# Nanobody substitutions against a Eubacteriales histidine kinase

The target was a histidine kinase from Eubacteriales, possibly a single domain of it, and the binder was a 125-residue nanobody.

Target sequence: MREDKSMLETLEQWGCETEKTMERFLDDKEFYQECYDLFIGGEGLEHLKCELDEGRITDAFVNAHGMKGTASNLGLVPIANILSKIVEPLRAGKTDGVMEQYDQLCEIWKKYATLCKNN

Starting nanobody: QVQLVESGGGSVQAGGSLRLSCAASGQTSSIATMGWFRQAPGKEREGVAALYKKTGSTYYADSVKGRFTVSLDNAKNTVYLQMNSLKPEDTALYYCAAQLGVPFFLYSEDSVGYWGQGTQVTVSA

Predicted starting complex, target first:
């Protein structure tokens, strides 16, 4: 499938880890695409924003930490790096700088959404 | 926030069957993935089965494939694990797992957002 090769090449150009990631996925590109779509096309950003807006710091930390884990397992290094900058303040019960990182996360998410199968 | 409560654990002889249940409460409409991990004494917690709500797709660890079936009752927000042909090696504390808005993966518990308290499964030879 041409889209599978184009996707992985694009992700590599964006700084993502693709070789070890595909080993974890047993070179199953269709399954990887499904998981990618579930993550990028999911509601994680929306839930995180609601939690932050409502001042629910512990819930926001749990959500952001899980999102970072998912991003890392998909090899999405730039997304995981931004999420680290959200996770660490929230772990300490702080929100300093979190909304700026959230906005950056939203911008990068738009870019990554272009690789979803039904964008 | 989501709370997960497991039930259905117990003791059974090898070759037997058990069915675990995990009822979710709280922000359940946002759940993207539900599934099961397990931890035998002295071992790391490992993924067993996952179900992705959006697609209905199910995924299993190689060690349980063909013997275990994960399923979801959306109306009750309850995930089940049907365990057939049980072996002593299946003895473990079984944890329900969930993540909101995004998937989690069996090979990494770091992607899990919420855990249950665990239910013990003991399989005697």
């Amino acid at each position: 499938m041409r889209e599978d090769k184009s996707m992985l090449e694009t992700l590599e150009q964006w700084g993502c880890e693709t070789e070890k990631t595909m080993e974890r996925f047993l070179d199953d590109k269709e399954f990887y695409q499904e998981c990618y779509d579930l993550f990028i096309g999911g509601e994680g950003l929306e839930h995180l924003k609601c939690e932050l807006d409502e001042g629910r710091i512990t819930d926001a930390f749990v959500n952001a930490h899980g999102m970072k884990g998912t991003a890392s397992n998909l090899g999405l290094v730039p997304i995981a790096n931004i999420l680290s900058k959200i996770v660490e303040p929230l772990r300490a019960g702080k929100t300093d700088g979190v909304m700026e990182q959230y906005d950056q996360l939203c911008e990068i998410w738009k870019k990554y959404a272009t690789l979803c199968k039904n964008n | 926030q989501v709370q997960l409560v497991e039930s259905g654990g117990g003791s059974v002889q090898a070759g037997g069957s058990l069915r675990l249940s995990c009822a979710a409460s709280g922000q359940t409409s946002s759940i993207a993935t539900m599934g099961w991990f397990r931890q035998a004494p002295g071992k790391e917690r490992e993924g067993v089965a996952a179900l992705y709500k959006k697609t209905g797709s199910t995924y299993y660890a190689d060690s349980v494939k063909g013997r275990f079936t994960v399923s979801l009752d959306n109306a009750k927000n309850t995930v089940y694990l049907q365990m057939n042909s049980l072996k002593p090696e299946d003895t473990a504390l079984y944890y329900c797992a969930a993540q909101l808005g995004v998937p989690f993966f069996l090979y990494s518990e770091d992607s899990v957002g919420y855990w249950g308290q665990g239910t013990q499964v003991t399989v005697s030879a």

The site was mostly helical. It included hydrophobic residues (Phe25, Phe31, Cys35, Leu38, Phe39, Val62, Leu74), polar ones (Thr70, Asn73) and charged ones (Arg24, Glu34, Glu51). Numbering is sequential along each chain, with no antibody scheme applied.

All structures and binding outcomes here were predicted by computer, not measured. Each mutant was made from, and compared with, the best design so far, called the reference.

## 1. Asp110→Ser

Upon Asp110→Ser in CDR3, the complex was predicted to form about as readily. The aspartate had only grazed target His65, Gly66 and Gly69, and serine did likewise while also brushing Asn73. The charge apparently mattered little here, and the reference was unchanged.

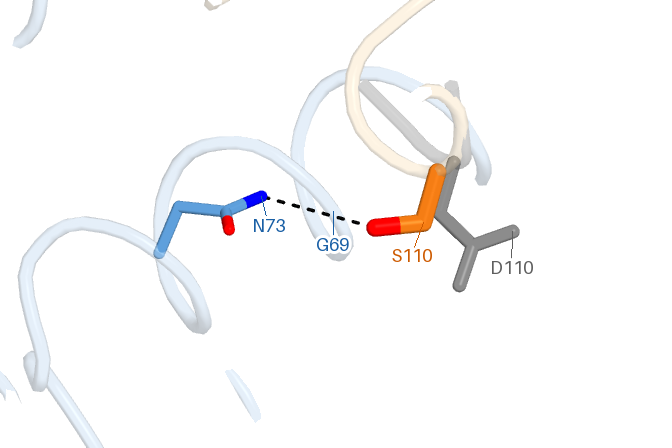
Asp110→Ser near target Gly69 and Asn73, with the old side chain gray, the new one orange and target residues blue. The close-ups each come from a single predicted structure, whose polar contacts are dashed; some don't hold up in repeat predictions, and the text doesn't count them.

## 2. Pro103→Phe and Phe105→Gly

With Pro103→Phe and Phe105→Gly in CDR3, the nanobody was expected to bind far worse. Pro103 had rested on target Leu38 and Phe39, its backbone hydrogen-bonded to Thr70, while Phe105 lay against Cys35, Thr70, Asn73 and Leu74. The mutant could not be placed reliably. Crowding at 103 or lost packing at 105 might have been responsible.

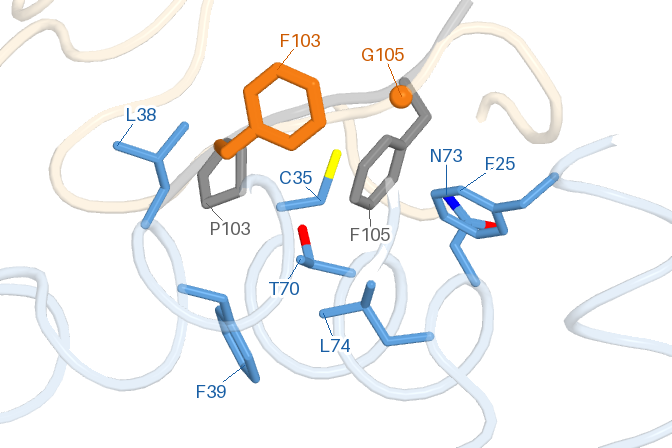
Pro103→Phe and Phe105→Gly among target Cys35, Leu38, Phe39, Thr70 and Leu74.

## 3. Tyr114→Leu

Tyr114→Leu pushed predicted binding downward. This CDR3 tyrosine had leaned on target Val62, and the mutant's placement was uncertain. Leucine is hydrophobic too, but perhaps lacked the ring's reach and flat face.

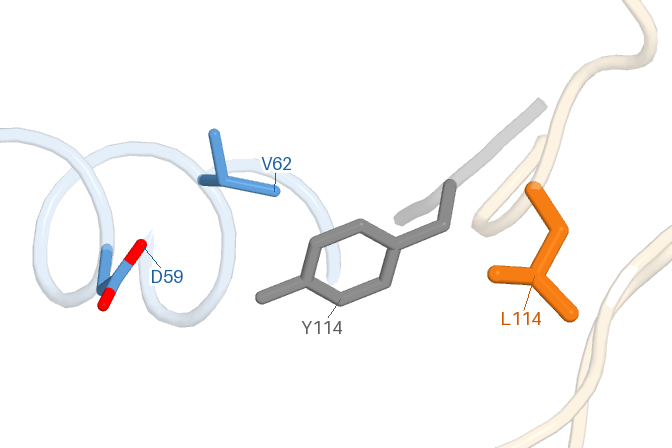
Tyr114→Leu beside target Asp59 and Val62.

## 4. Pro103→Ser and Gly113→Tyr

Upon Pro103→Ser and Gly113→Tyr in CDR3, the modelled complex formed far less readily, with no dependable binding mode. Serine removed the ring that had met target Leu38 and Phe39, while tyrosine added bulk where glycine had skimmed Val62. Their effects could not be separated.

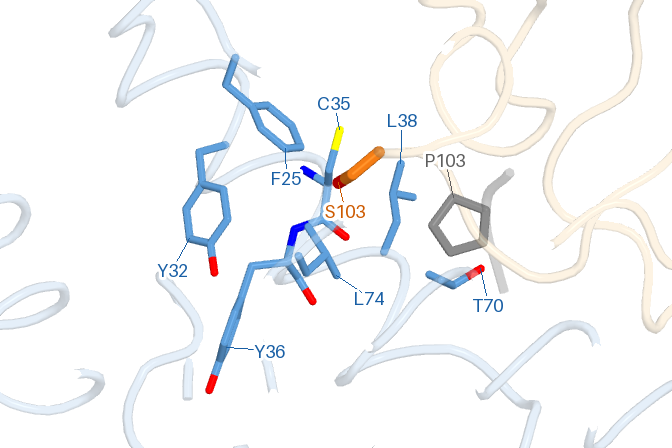
Pro103→Ser, overlaid on the reference pose, near target Cys35, Leu38 and Thr70.

## 5. Met34→Leu and Tyr107→Phe

With Met34→Leu in CDR1 and Tyr107→Phe in CDR3, the nanobody was predicted to bind better. Neither residue at binder position 34 made lasting contact with the target. Tyr107 had only brushed target Arg24 and Asn73, whereas phenylalanine packed against both and against Phe25. Binder Tyr59 also gained packing on target Glu34.

Losing the hydroxyl may have let the ring settle closer, although neither substitution was tested alone. Both were carried into the new reference.

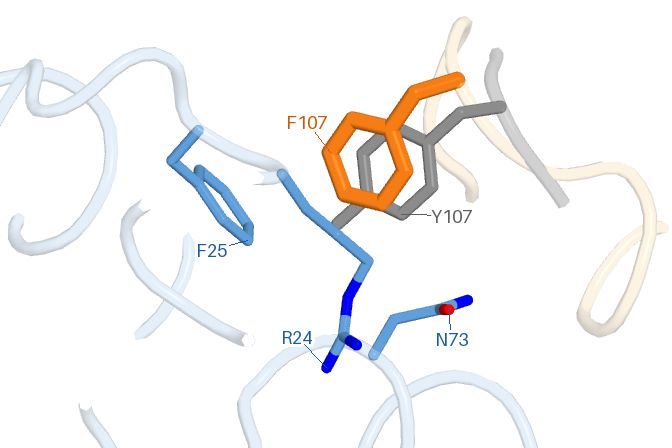
Tyr107→Phe beside target Arg24, Phe25 and Asn73.

## 6. Gly101→Tyr

Gly101→Tyr sent predicted binding sharply downward, leaving no trustworthy pose. This CDR3 glycine had lightly touched target Glu43, Gly44 and His47. The backbone probably ran too close to the target to accommodate a ring, or needed a conformation that glycine adopts more easily.

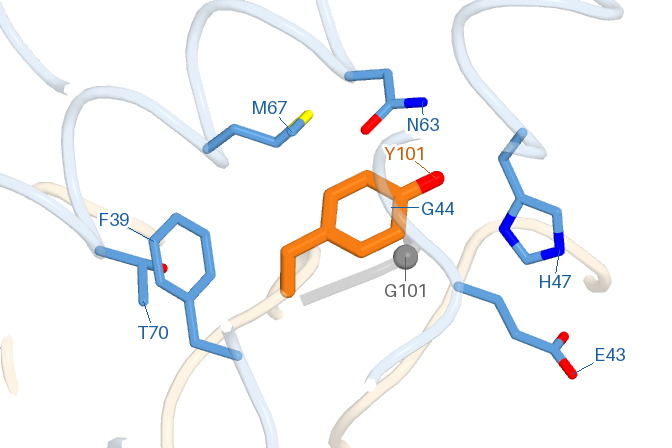
Gly101→Tyr, overlaid on the reference pose, near target Glu43, Gly44 and His47.

## 7. Pro103→Ala

Upon Pro103→Ala, the complex was computed to form far less readily, and its geometry was uncertain. Proline had packed against target Leu38, Phe39 and Thr70. Alanine could in principle still make the backbone hydrogen bond to Thr70, so the loss likely reflected the ring's fit or its stiffening of the loop.

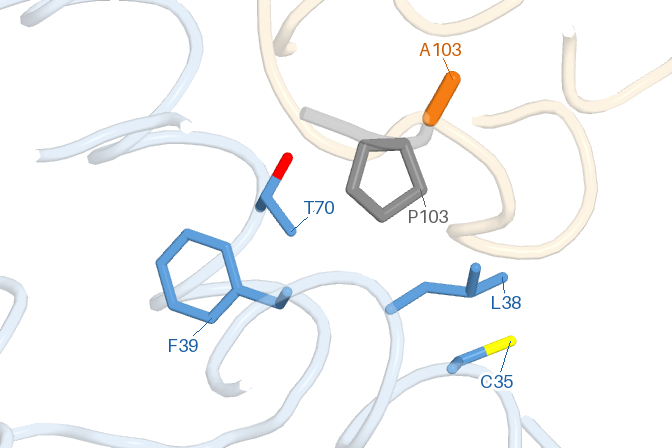
Pro103→Ala, overlaid on the reference pose, among target Cys35, Leu38, Phe39 and Thr70.

## 8. Tyr52→Thr

Once Tyr52→Thr was made in CDR2, the nanobody was expected to bind far worse. Tyrosine had lain against target Leu38, and no reliable arrangement emerged without it. Threonine kept a hydroxyl but was probably too short to cover the leucine.

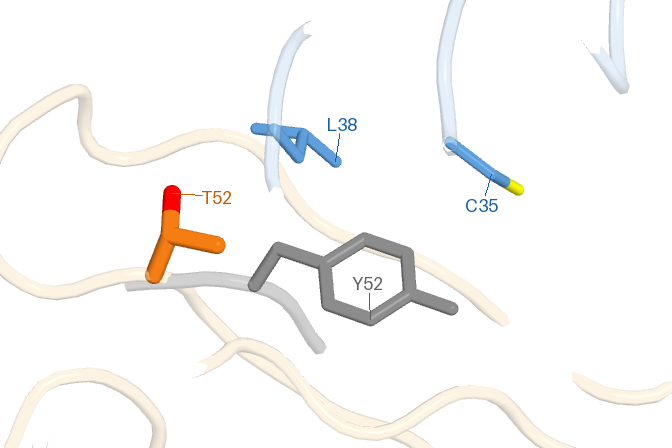
Tyr52→Thr beside target Cys35 and Leu38.

## 9. Phe105→Trp and Ser111→Asp

Together, Phe105→Trp and Ser111→Asp in CDR3 drove predicted binding steeply downward, with no credible pose. Phe105 had nestled among target Phe25, Cys35, Thr70, Asn73 and Leu74, and Ser111 had sat against Gly69 and Thr70. Either an oversized ring or a charge pressed against the helix could have been the cause.

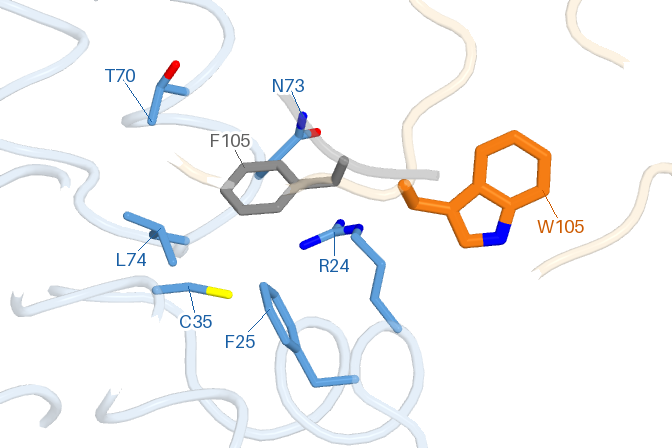
Phe105→Trp among target Phe25, Cys35, Thr70, Asn73 and Leu74.

## 10. Ser57→Glu

Upon Ser57→Glu in CDR2, the complex was predicted to form far less readily and could not be modelled with confidence. Serine had hydrogen-bonded to target Glu34. Glutamate replaced that donor with a longer, negatively charged side chain, which the target's carboxylate presumably repelled.

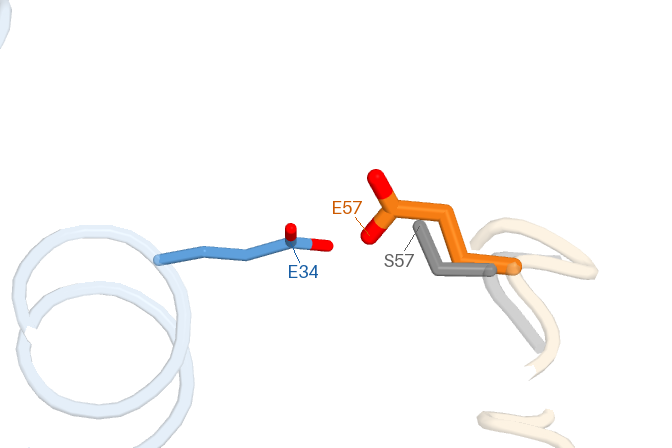
Ser57→Glu, overlaid on the reference pose, beside target Glu34.

## 11. Pro103→Ala and Phe107→Arg

With Pro103→Ala and Phe107→Arg, the nanobody was expected to bind far worse, and its position was unresolved. Arginine brought positive charge to where phenylalanine had packed on target Arg24, Phe25 and Asn73. However, Pro103→Ala alone had already caused a large predicted loss, so little could be learned about position 107.

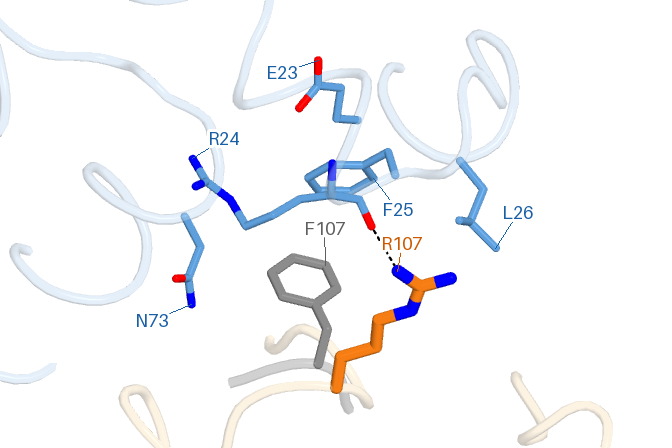
Phe107→Arg near target Glu23, Arg24, Phe25 and Asn73.

## 12. Phe105→Asp

Phe105→Asp lowered predicted binding drastically and gave no dependable pose. It swapped the ring for a small charged group amid target Phe25, Cys35 and Leu74. This largely nonpolar patch probably needed a well-fitting hydrophobic partner.

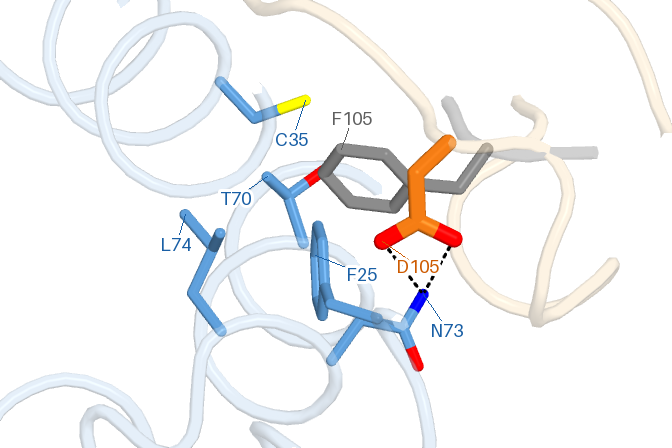
Phe105→Asp among target Phe25, Cys35, Thr70, Asn73 and Leu74.

## 13. Leu100→Arg

Upon Leu100→Arg in CDR3, the modelled complex formed more readily. Leucine had scarcely reached target Asn63, whereas arginine made a salt bridge with Glu51. Binder Ser111 also gained a hydrogen bond to target Thr70. The long, positive side chain seemed to exploit an acidic partner that leucine could not, and this mutant became the reference.

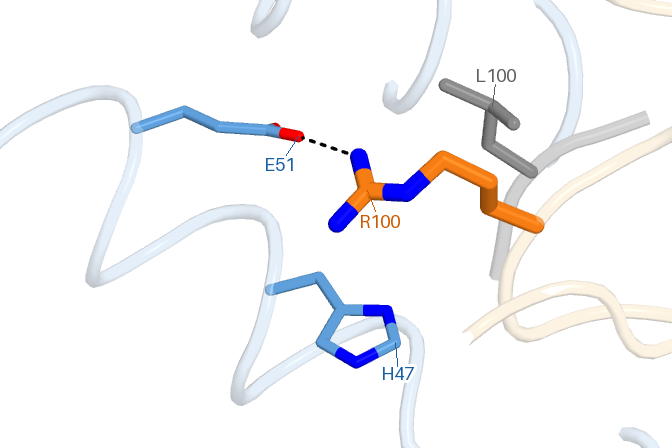
Leu100→Arg near target His47 and Glu51.

## 14. Lys54→Phe and Tyr114→Met

With Lys54→Phe in CDR2 and Tyr114→Met in CDR3, the nanobody was predicted to bind far worse, without a reliable placement. Lys54 had packed on target Leu38, and Tyr114 on Val62. Losing the tyrosine may have hurt, as it did with leucine, but each substitution's share remained unknown.

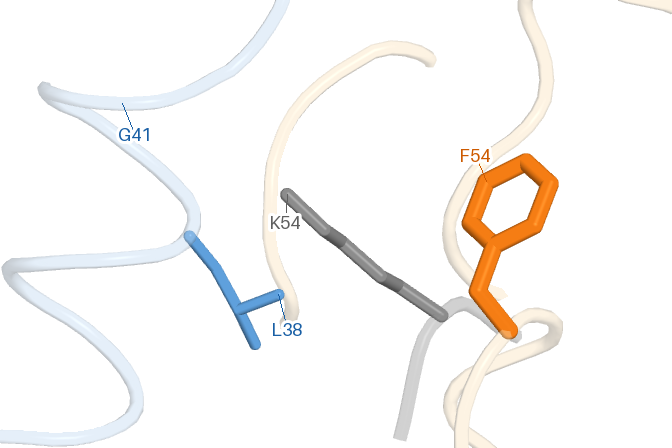
Lys54→Phe, overlaid on the reference pose, near target Leu38 and Gly41.

## 15. Tyr52→Trp and Phe107→Leu

Tyr52→Trp and Phe107→Leu pushed predicted binding far downward and left the pose in doubt. Tyr52 had contacted target Cys35 and Leu38, and Phe107 had met Arg24, Phe25 and Asn73. Both replacements were hydrophobic, which suggested that shape mattered at one or both positions.

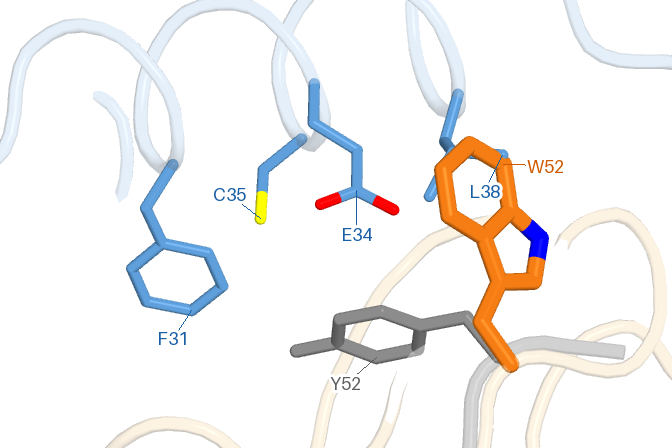
Tyr52→Trp near target Phe31, Glu34, Cys35 and Leu38.

## The final design and the target's preferences

The best design was mutant 13, carrying Met34→Leu, Leu100→Arg and Tyr107→Phe. It was predicted to bind far better than the starting nanobody, with a confidently modelled interface.

Final nanobody: QVQLVESGGGSVQAGGSLRLSCAASGQTSSIATLGWFRQAPGKEREGVAALYKKTGSTYYADSVKGRFTVSLDNAKNTVYLQMNSLKPEDTALYYCAAQRGVPFFLFSEDSVGYWGQGTQVTVSA

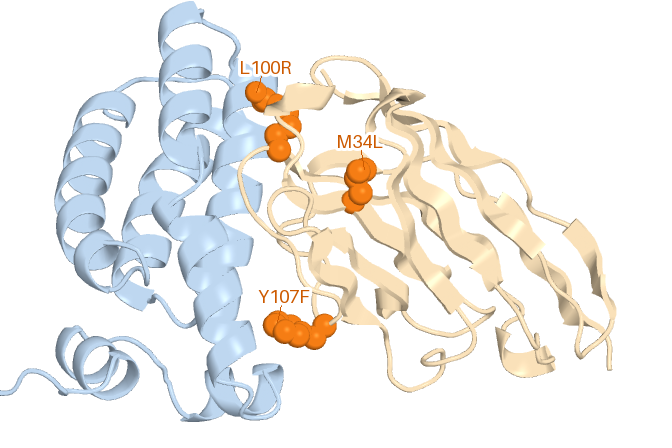
The final complex, with the target pale blue, the nanobody pale orange and side chains that differ from the start as orange spheres.

The predictions favored a closely fitted CDR3, with Pro103 on target Leu38, Phe39 and Thr70, and Phe105 in the patch around Phe25, Cys35 and Leu74. They also favored aromatic binder residues nearby: Tyr52 on target Leu38, Tyr114 on Val62 and, less certainly, Phe107 on Arg24 and Phe25.

Among polar contacts, they favored binder Arg100 opposite target Glu51 and a hydrogen-bond donor at binder position 57 facing Glu34. Binder Thr55 and Tyr59 also bonded to that glutamate, while Ser108 and Ser111 bonded to target Asn73 and Thr70, respectively.

Binder position 110 tolerated serine, but the predictions argued against bulk at 101, negative charge at 57 or 105, shortening Tyr52 or Tyr114, and replacing Pro103.